# Substitutions in an antibody Fv against an SDR family oxidoreductase

The target is an SDR family NAD(P)-dependent oxidoreductase from Pseudomonadota.

Target sequence: MRMNRLLNKVAIITGASSGIGRTTAKLFAQEGAEVVVAARREHELDLLVTEIVQAGGEAKAFTGDFS

Starting Fv, with heavy (HC) and light (LC) chains each numbered sequentially: VH: QVQLVQSGAEVKKPGASVKVSCKASGYTFLGYNINWVRQAPGQGLEWMGWINPRRGRTNYAQKVQGRVTMTADTSTSTAYMDLRSLRSDDTAVYYCARRGNNPFSPHAFGMDVWGQGTTVTVSS VL: DIVMTQTPLSLSVTPGQPASISCKSSQSFKYSDYSTFFYWYLQKPGQPPQLLIYEASNRASGVPDRFSGSGSGTDFTLKISRVEAEDVGIYYCMQGYQTSYTFGQGTKVEIK

Modelled complex:
Amino acid sequence: MRMNRLLNKVAIITGASSGIGRTTAKLFAQEGAEVVVAARREHELDLLVTEIVQAGGEAKAFTGDFS
Amino acid sequence: QVQLVQSGAEVKKPGASVKVSCKASGYTFLGYNINWVRQAPGQGLEWMGWINPRRGRTNYAQKVQGRVTMTADTSTSTAYMDLRSLRSDDTAVYYCARRGNNPFSPHAFGMDVWGQGTTVTVSS
Amino acid sequence: DIVMTQTPLSLSVTPGQPASISCKSSQSFKYSDYSTFFYWYLQKPGQPPQLLIYEASNRASGVPDRFSGSGSGTDFTLKISRVEAEDVGIYYCMQGYQTSYTFGQGTKVEIK
Repeated sequence: MRMNRLLNKVAIITGASSGIGRTTAKLFAQEGAEVVVAARREHELDLLVTEIVQAGGEAKAFTGDFS
Repeated sequence: QVQLVQSGAEVKKPGASVKVSCKASGYTFLGYNINWVRQAPGQGLEWMGWINPRRGRTNYAQKVQGRVTMTADTSTSTAYMDLRSLRSDDTAVYYCARRGNNPFSPHAFGMDVWGQGTTVTVSS
Repeated sequence: DIVMTQTPLSLSVTPGQPASISCKSSQSFKYSDYSTFFYWYLQKPGQPPQLLIYEASNRASGVPDRFSGSGSGTDFTLKISRVEAEDVGIYYCMQGYQTSYTFGQGTKVEIK
């Protein structure tokens, strides 16, 4: 039974615009985490953030150089 | 059957508050956000915000931010919208509507079931 | 802040004739298929709104196939192939973005 296993946690997910990263972000948000999805260009993540927050999760996009 | 049943009409004076209830039945209450949408007389629809009943998380439209509180009681499957510091331009029909909250099922993200509406009249 | 602009605002249609309603978003969505969060609603006289189209082109349960939606980006269209008396009401588009929703101003459809 999956119930809020990440409640009140903050998760930072890089490479979140596609593939496994996108799925991980949705799963973490579903389990109660605030998800910070990071990329160099914020617009790559706009749809993902909208998908998560409209489902009632918490997400924000953060732009920067993650080298 | 899936339904949302709202509380009855309210008449208020400017400066007062109103609390509208929205009781859900026939579905898993925690699986849906409850949205609040209002409609002033002769006007279009205006989205006010939503609540996720699972965690009590809310998002409010900027126009009502600071005056509205949305809550949910999971034990009674009931959502509430409390609007404070009422003005005459808050006179409207207030609707609740459900929207799916599973990020893996976005096809359920439309507001597919609506309450019957609650008329709130603000007049001196 | 997204503004959704519907045209026309009012439509008077002979029964059995087609109707078309346009909805345009002020927001440019460069990379995203926000048609996923684009909806049409019908509010019949004296009733709450009802979901008509989700994901820009998918009919909600129980909606007749004479209703079709199309579009992407900032431009969306609702078509009714043969308008019937029960189709009278106000049609609203709605776009989701981030945490919020924005409705168009509505298109009143009447039978002449």

All structures and binding changes here come from computational predictions rather than measurements.

1. In which direction does HC G100E/LC Y31D push binding? Predicted binding stays about level, so the starting design is kept. LC Asp31 lies against target His43 as the tyrosine did, while HC Glu100 gives up glycine's marginal contact with target Gln54. The aromatic ring at LC 31 appears dispensable.

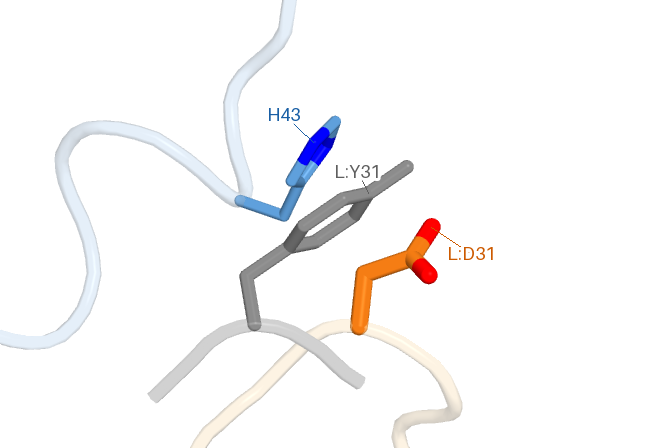
LC Y31D beside target His43, with the old side chain gray, the new one orange and target residues blue. Each close-up shows one of several predicted models, with close polar atoms joined by dashes; only those that persist from model to model count as bonds in the text.

2. Would the LC Y97F/LC T99N mutant lose grip on the target? No, its modelled grip is much the same, and it is not carried forward. Removing the hydroxyl of LC Tyr97 removes a hydrogen bond to target Asp46, which seems to matter little here. LC Asn99 keeps threonine's contact with target Val53.

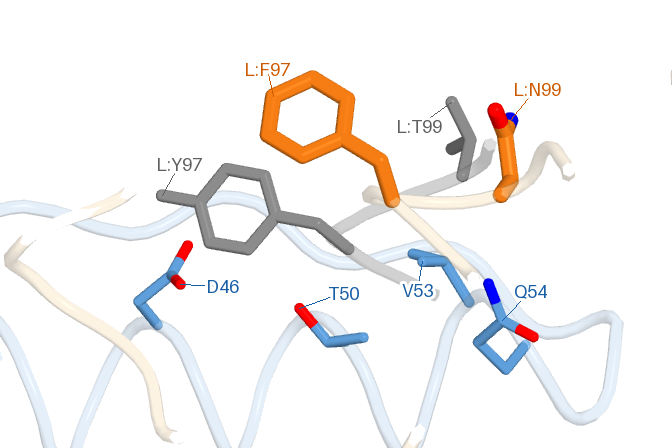
LC Y97F/LC T99N with target Asp46, Thr50, Val53 and Gln54.

3. Is HC P103F/LC Y101F an order you would regret? Not really, as predicted binding is about unchanged and the starting design stays. HC Phe103 reaches target Ala29, Ile52 and Gly57 but leaves Lys26. LC Phe101 still rests against target Gln54 without hydrogen bonding to it. Gains and losses may cancel.

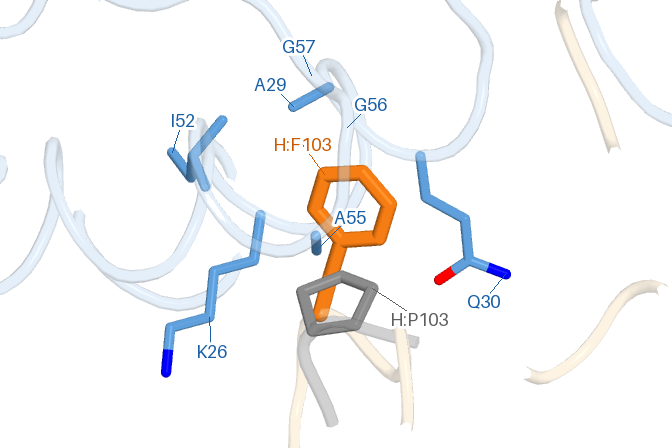
HC P103F among target Lys26, Ala29, Gln30, Ile52, Ala55 and Gly57.

4. Is HC N101I/LC Q98N affinity-enhancing, affinity-reducing or neutral? It is predicted to reduce affinity and is dropped. In the starting design, HC Asn101 touches target Ala55, and the LC Gln98 backbone hydrogen bonds to target Thr50 and Gln54. The mutant cannot be placed reliably on the target, so its contacts offer no explanation.

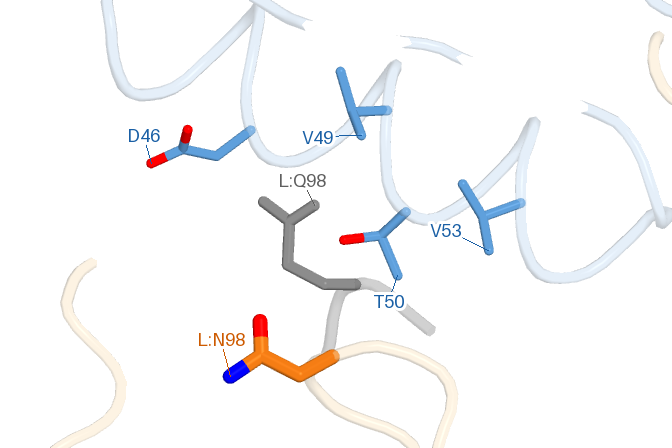
LC Q98N near target Asp46, Val49, Thr50 and Val53.

5. Does HC R99E/HC F109Y bind more tightly than the best design so far? No, it is predicted to bind far less tightly. HC Arg99 had bonded to the backbone of target Gln54, with HC Phe109 against target Ala55. Reversing the charge or adding a hydroxyl could disturb this patch, but the mutant's binding position is uncertain.

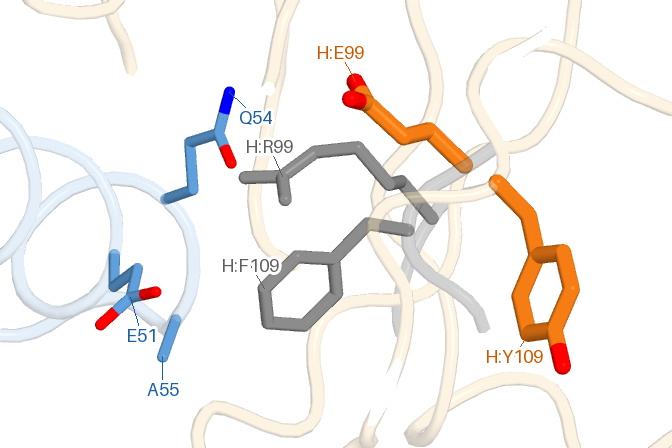
HC R99E/HC F109Y with target Glu51, Gln54 and Ala55.

6. Which way does HC R55K/LC Y31L move binding? Computed binding hardly moves, and neither substitution is kept. HC Lys55, like the arginine, only grazes target Asn4 and Gly32. LC Leu31 maintains the contact with target His43, again suggesting a tolerant position.

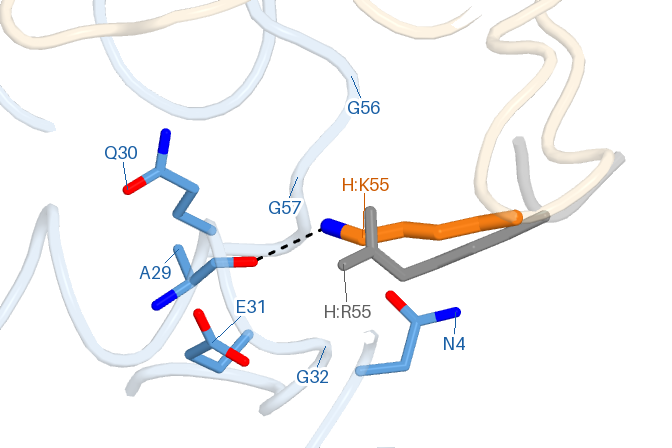
HC R55K near target Asn4, Ala29 and Gly32.

7. Would HC N101L/LC Q98L loosen the Fv's grip? Yes, the predicted grip weakens, and the mutant is set aside. With no dependable model of the complex, the fate of the original contacts with target Ala55, Thr50 and Gln54 is unknown. Changing these positions together has now cost binding twice in the predictions, so at least one original amide side chain probably matters.

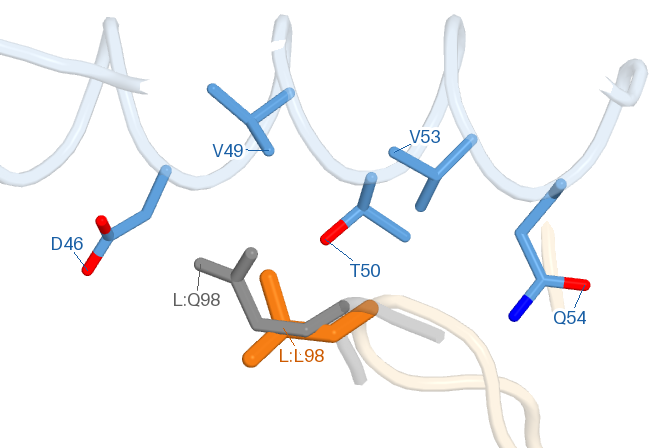
LC Q98L near target Thr50, Val53 and Gln54.

8. Would you regret ordering HC F104E/LC Y31L? Not especially, since expected binding is about the same, though the starting design remains in place. HC Phe104 covered target Thr23, Lys26, Leu27 and Gln30, whereas glutamate merely brushes Lys26. LC Leu31 only skims target His43. New contacts of HC Trp50 with target Val53 and HC Arg57 with target Gly56 may compensate.

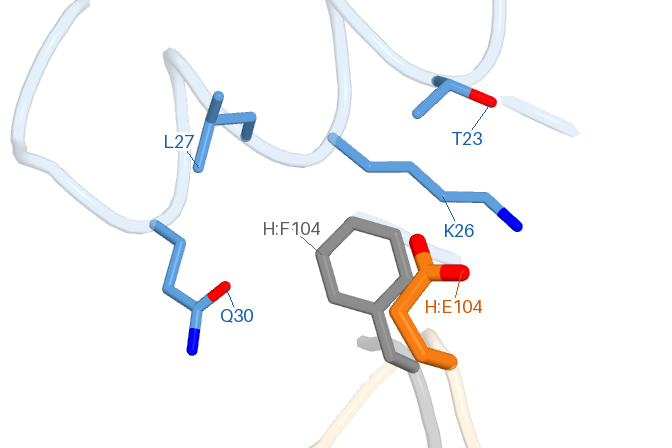
HC F104E with target Thr23, Lys26, Leu27 and Gln30.

9. Does HC R55N/LC S100N count as affinity-enhancing, affinity-reducing or neutral? It is affinity-enhancing in the prediction and becomes the best design so far. Neither position makes much target contact before or after, so the benefit is probably indirect. Nearby, hydrogen bonds form between the HC Arg54 backbone and target Asn4, HC Arg57 and the target Gly32 backbone, and the LC Gly96 backbone and target Gln54. These may outweigh the lost contacts of LC Gln98 with target Thr50 and LC Thr99 with target Val53.

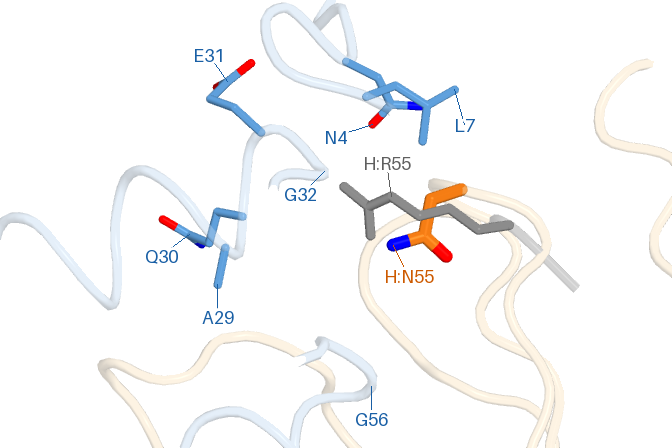
HC R55N near target Asn4, Leu7, Gly32 and Gly56.

10. Does LC F37E/LC Y97H hold the target more tightly than the best design so far? No, its computed hold is much weaker. LC Phe37 had rested against target Thr50 and Gln54, and LC Tyr97 had engaged both of those as well as Asp46. No trustworthy placement emerges for the mutant. Burying a carboxylate where a nonpolar ring sat is a plausible cost, though the histidine may contribute.

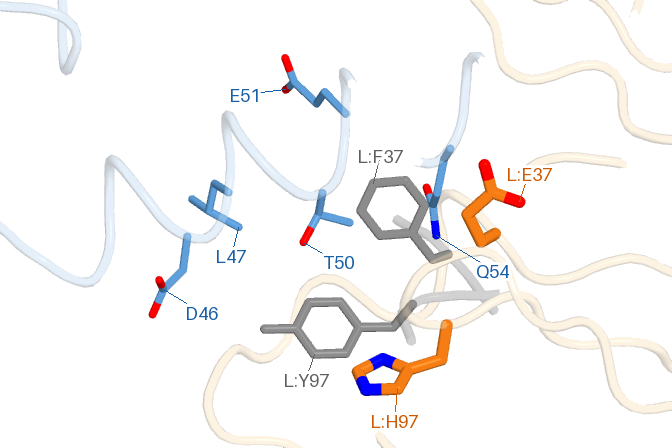
LC F37E/LC Y97H with target Asp46, Leu47, Thr50, Glu51 and Gln54.

11. In which direction does HC R99P/LC Y97N push binding? Sharply downward, by prediction, so it is discarded. Both original residues hydrogen bonded to target Gln54, the tyrosine through its backbone, and the mutant's contacts cannot be assigned with confidence. Proline has no side-chain donor and may bend the loop, while asparagine offers less surface than a ring for target Thr50.

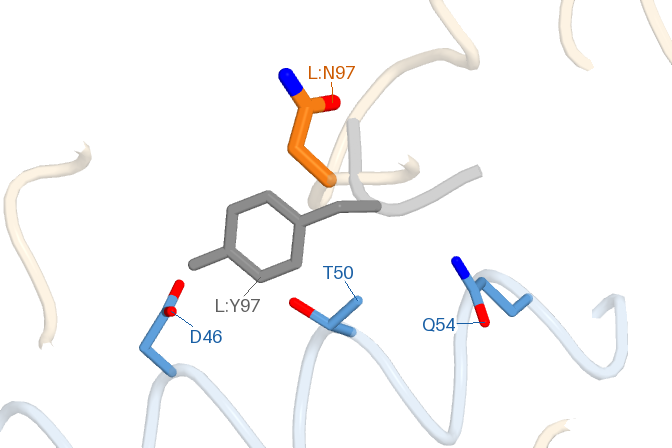
LC Y97N with target Asp46, Thr50 and Gln54.

12. If HC R99Q/LC D33S were made, would it lose grip? No, its grip is expected to tighten, and both substitutions are carried forward. HC Gln99 bonds to the backbone of target Gln54, the residue that arginine also engaged, and HC Asn33 now does likewise. LC Ser33 settles against target Leu47, where aspartate had no stable contact. Removing a negative charge near this partly acidic helix may help, but the two effects cannot be separated.

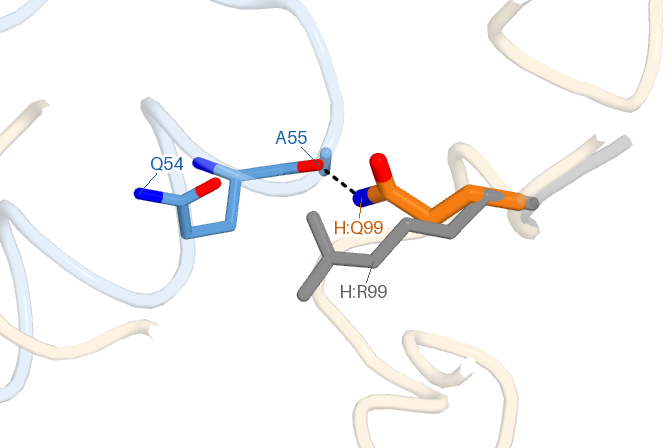
HC R99Q with target Gln54 and Ala55.

13. Is HC N55T/LC Y101K an order you would regret? No, it improves predicted binding and becomes the best design so far. HC Thr55 stays at the fringe, near target Asn4, Leu7, Gly32 and Gly56. LC Lys101 loses tyrosine's hydrogen bond and close contact with target Gln54, while LC Phe37 regains contact with that residue. These changes do not clearly explain the gain.

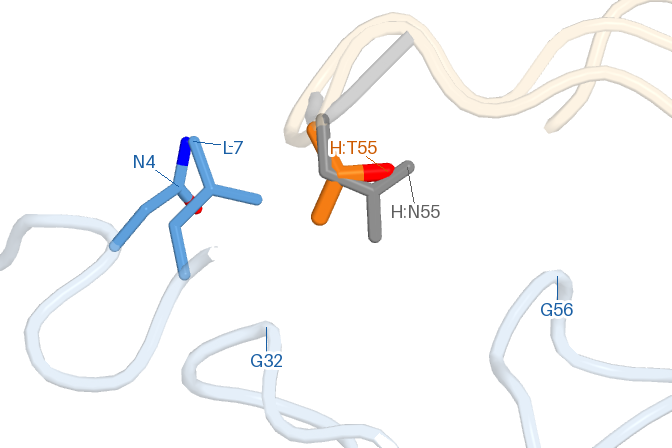
HC N55T near target Asn4, Leu7, Gly32 and Gly56.

14. Is HC F104Y/LC K101R affinity-enhancing, affinity-reducing or neutral? It is modelled as affinity-reducing and is not kept. HC Tyr104 adds hydrogen bonds to the backbone of target Thr23 and Leu27 but loses phenylalanine's snug fit against Leu27. LC Arg101 bonds to target Gln54, which lysine scarcely reached. The new bonds may not repay the cost of stripping water from these polar groups.

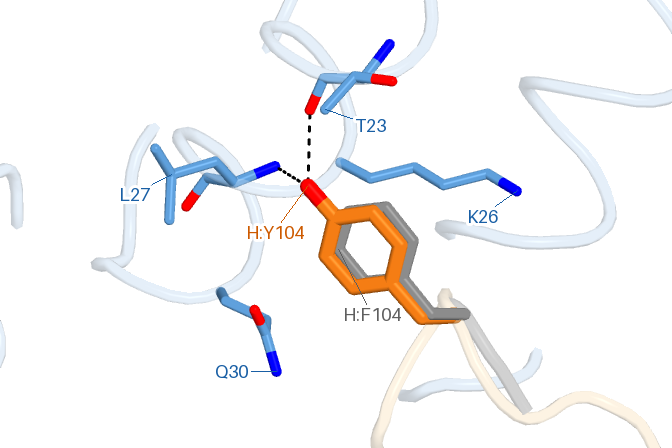
HC F104Y with target Thr23, Lys26, Leu27 and Gln30.

15. Does HC P103Q/HC P106W bind more tightly than the best design so far? No, far less tightly in the prediction. HC Pro103 nestled among target Lys26, Gln30, Ile52 and Ala55, whereas glutamine offers only a backbone hydrogen bond to Gln30. HC Trp106 presses against target Lys26 and Glu51, going beyond proline's faint touch on Glu51, but HC Asn33 and HC Gln99 lose their bonds to target Gln54. Replacing both prolines may reshape the loop.

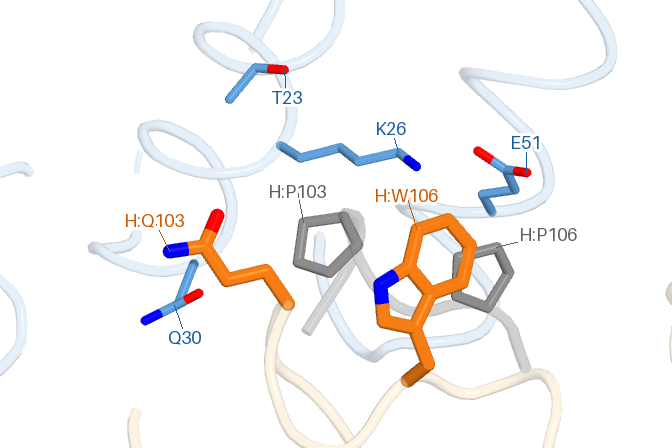
HC P103Q/HC P106W with target Thr23, Lys26, Gln30 and Glu51, the old binder superimposed on the new pose.

16. Which way does HC G100I/LC Y34S move binding? Predicted binding falls steeply, and the mutant is dropped. LC Tyr34 lay against target His43 and Leu47 and bonded to their backbone, but the short serine makes no lasting contact. HC Ile100 remains marginal at target Ala55, and neighboring HC Gln99 loses its bond to target Gln54. The missing ring, the added bulk or both could be responsible.

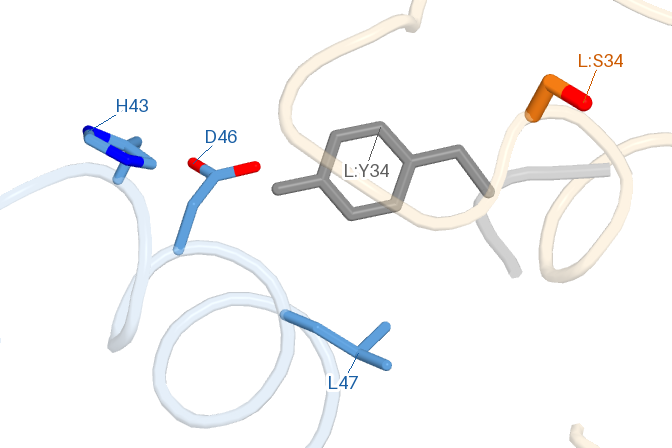
LC Y34S with target His43, Asp46 and Leu47.

The best design overall is mutant 13, which carries HC R55T/HC R99Q/LC D33S/LC S100N/LC Y101K. It has a confidently modelled interface and is predicted to bind far better than the start.

Final sequences: VH: QVQLVQSGAEVKKPGASVKVSCKASGYTFLGYNINWVRQAPGQGLEWMGWINPRTGRTNYAQKVQGRVTMTADTSTSTAYMDLRSLRSDDTAVYYCARQGNNPFSPHAFGMDVWGQGTTVTVSS VL: DIVMTQTPLSLSVTPGQPASISCKSSQSFKYSSYSTFFYWYLQKPGQPPQLLIYEASNRASGVPDRFSGSGSGTDFTLKISRVEAEDVGIYYCMQGYQTNKTFGQGTKVEIK

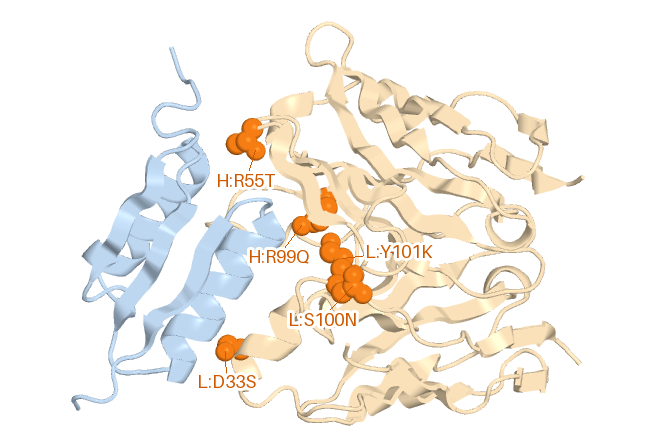
The whole final complex, with the target pale blue, the binder pale orange and side chains that differ from the start as orange spheres.

The predictions favor a binder that surrounds target Gln54 with neutral hydrogen-bonding groups: the amides of HC Asn33 and HC Gln99, and the backbone of LC Gly96 and LC Gln98. Aromatic rings at LC Tyr34, LC Phe37 and HC Phe109 line the target helix from His43 to Ala55, joined by the small, uncharged LC Ser33. HC Pro103 and HC Phe104 cover the target helix around Lys26 and Gln30, although each is replaced without predicted loss in one mutant. HC Trp50 and HC Asn52 meet target Gly56, and the positive HC Arg57 pairs with target Glu58.

The favored designs also have a small polar residue at HC 55, asparagine at LC 100 and, in the best case, lysine at LC 101, though none makes much direct contact. LC 31 accepts varied side chains. Because the substitutions come in pairs, the cautions are inferences: the predictions disfavor acidic residues at HC 99 or LC 37, proline at HC 99, a short side chain at LC 34 combined with bulk at HC 100, and replacing HC Pro103 and HC Pro106 together or HC Asn101 and LC Gln98 together. Extra hydrogen bonds alone do not ensure better predicted binding.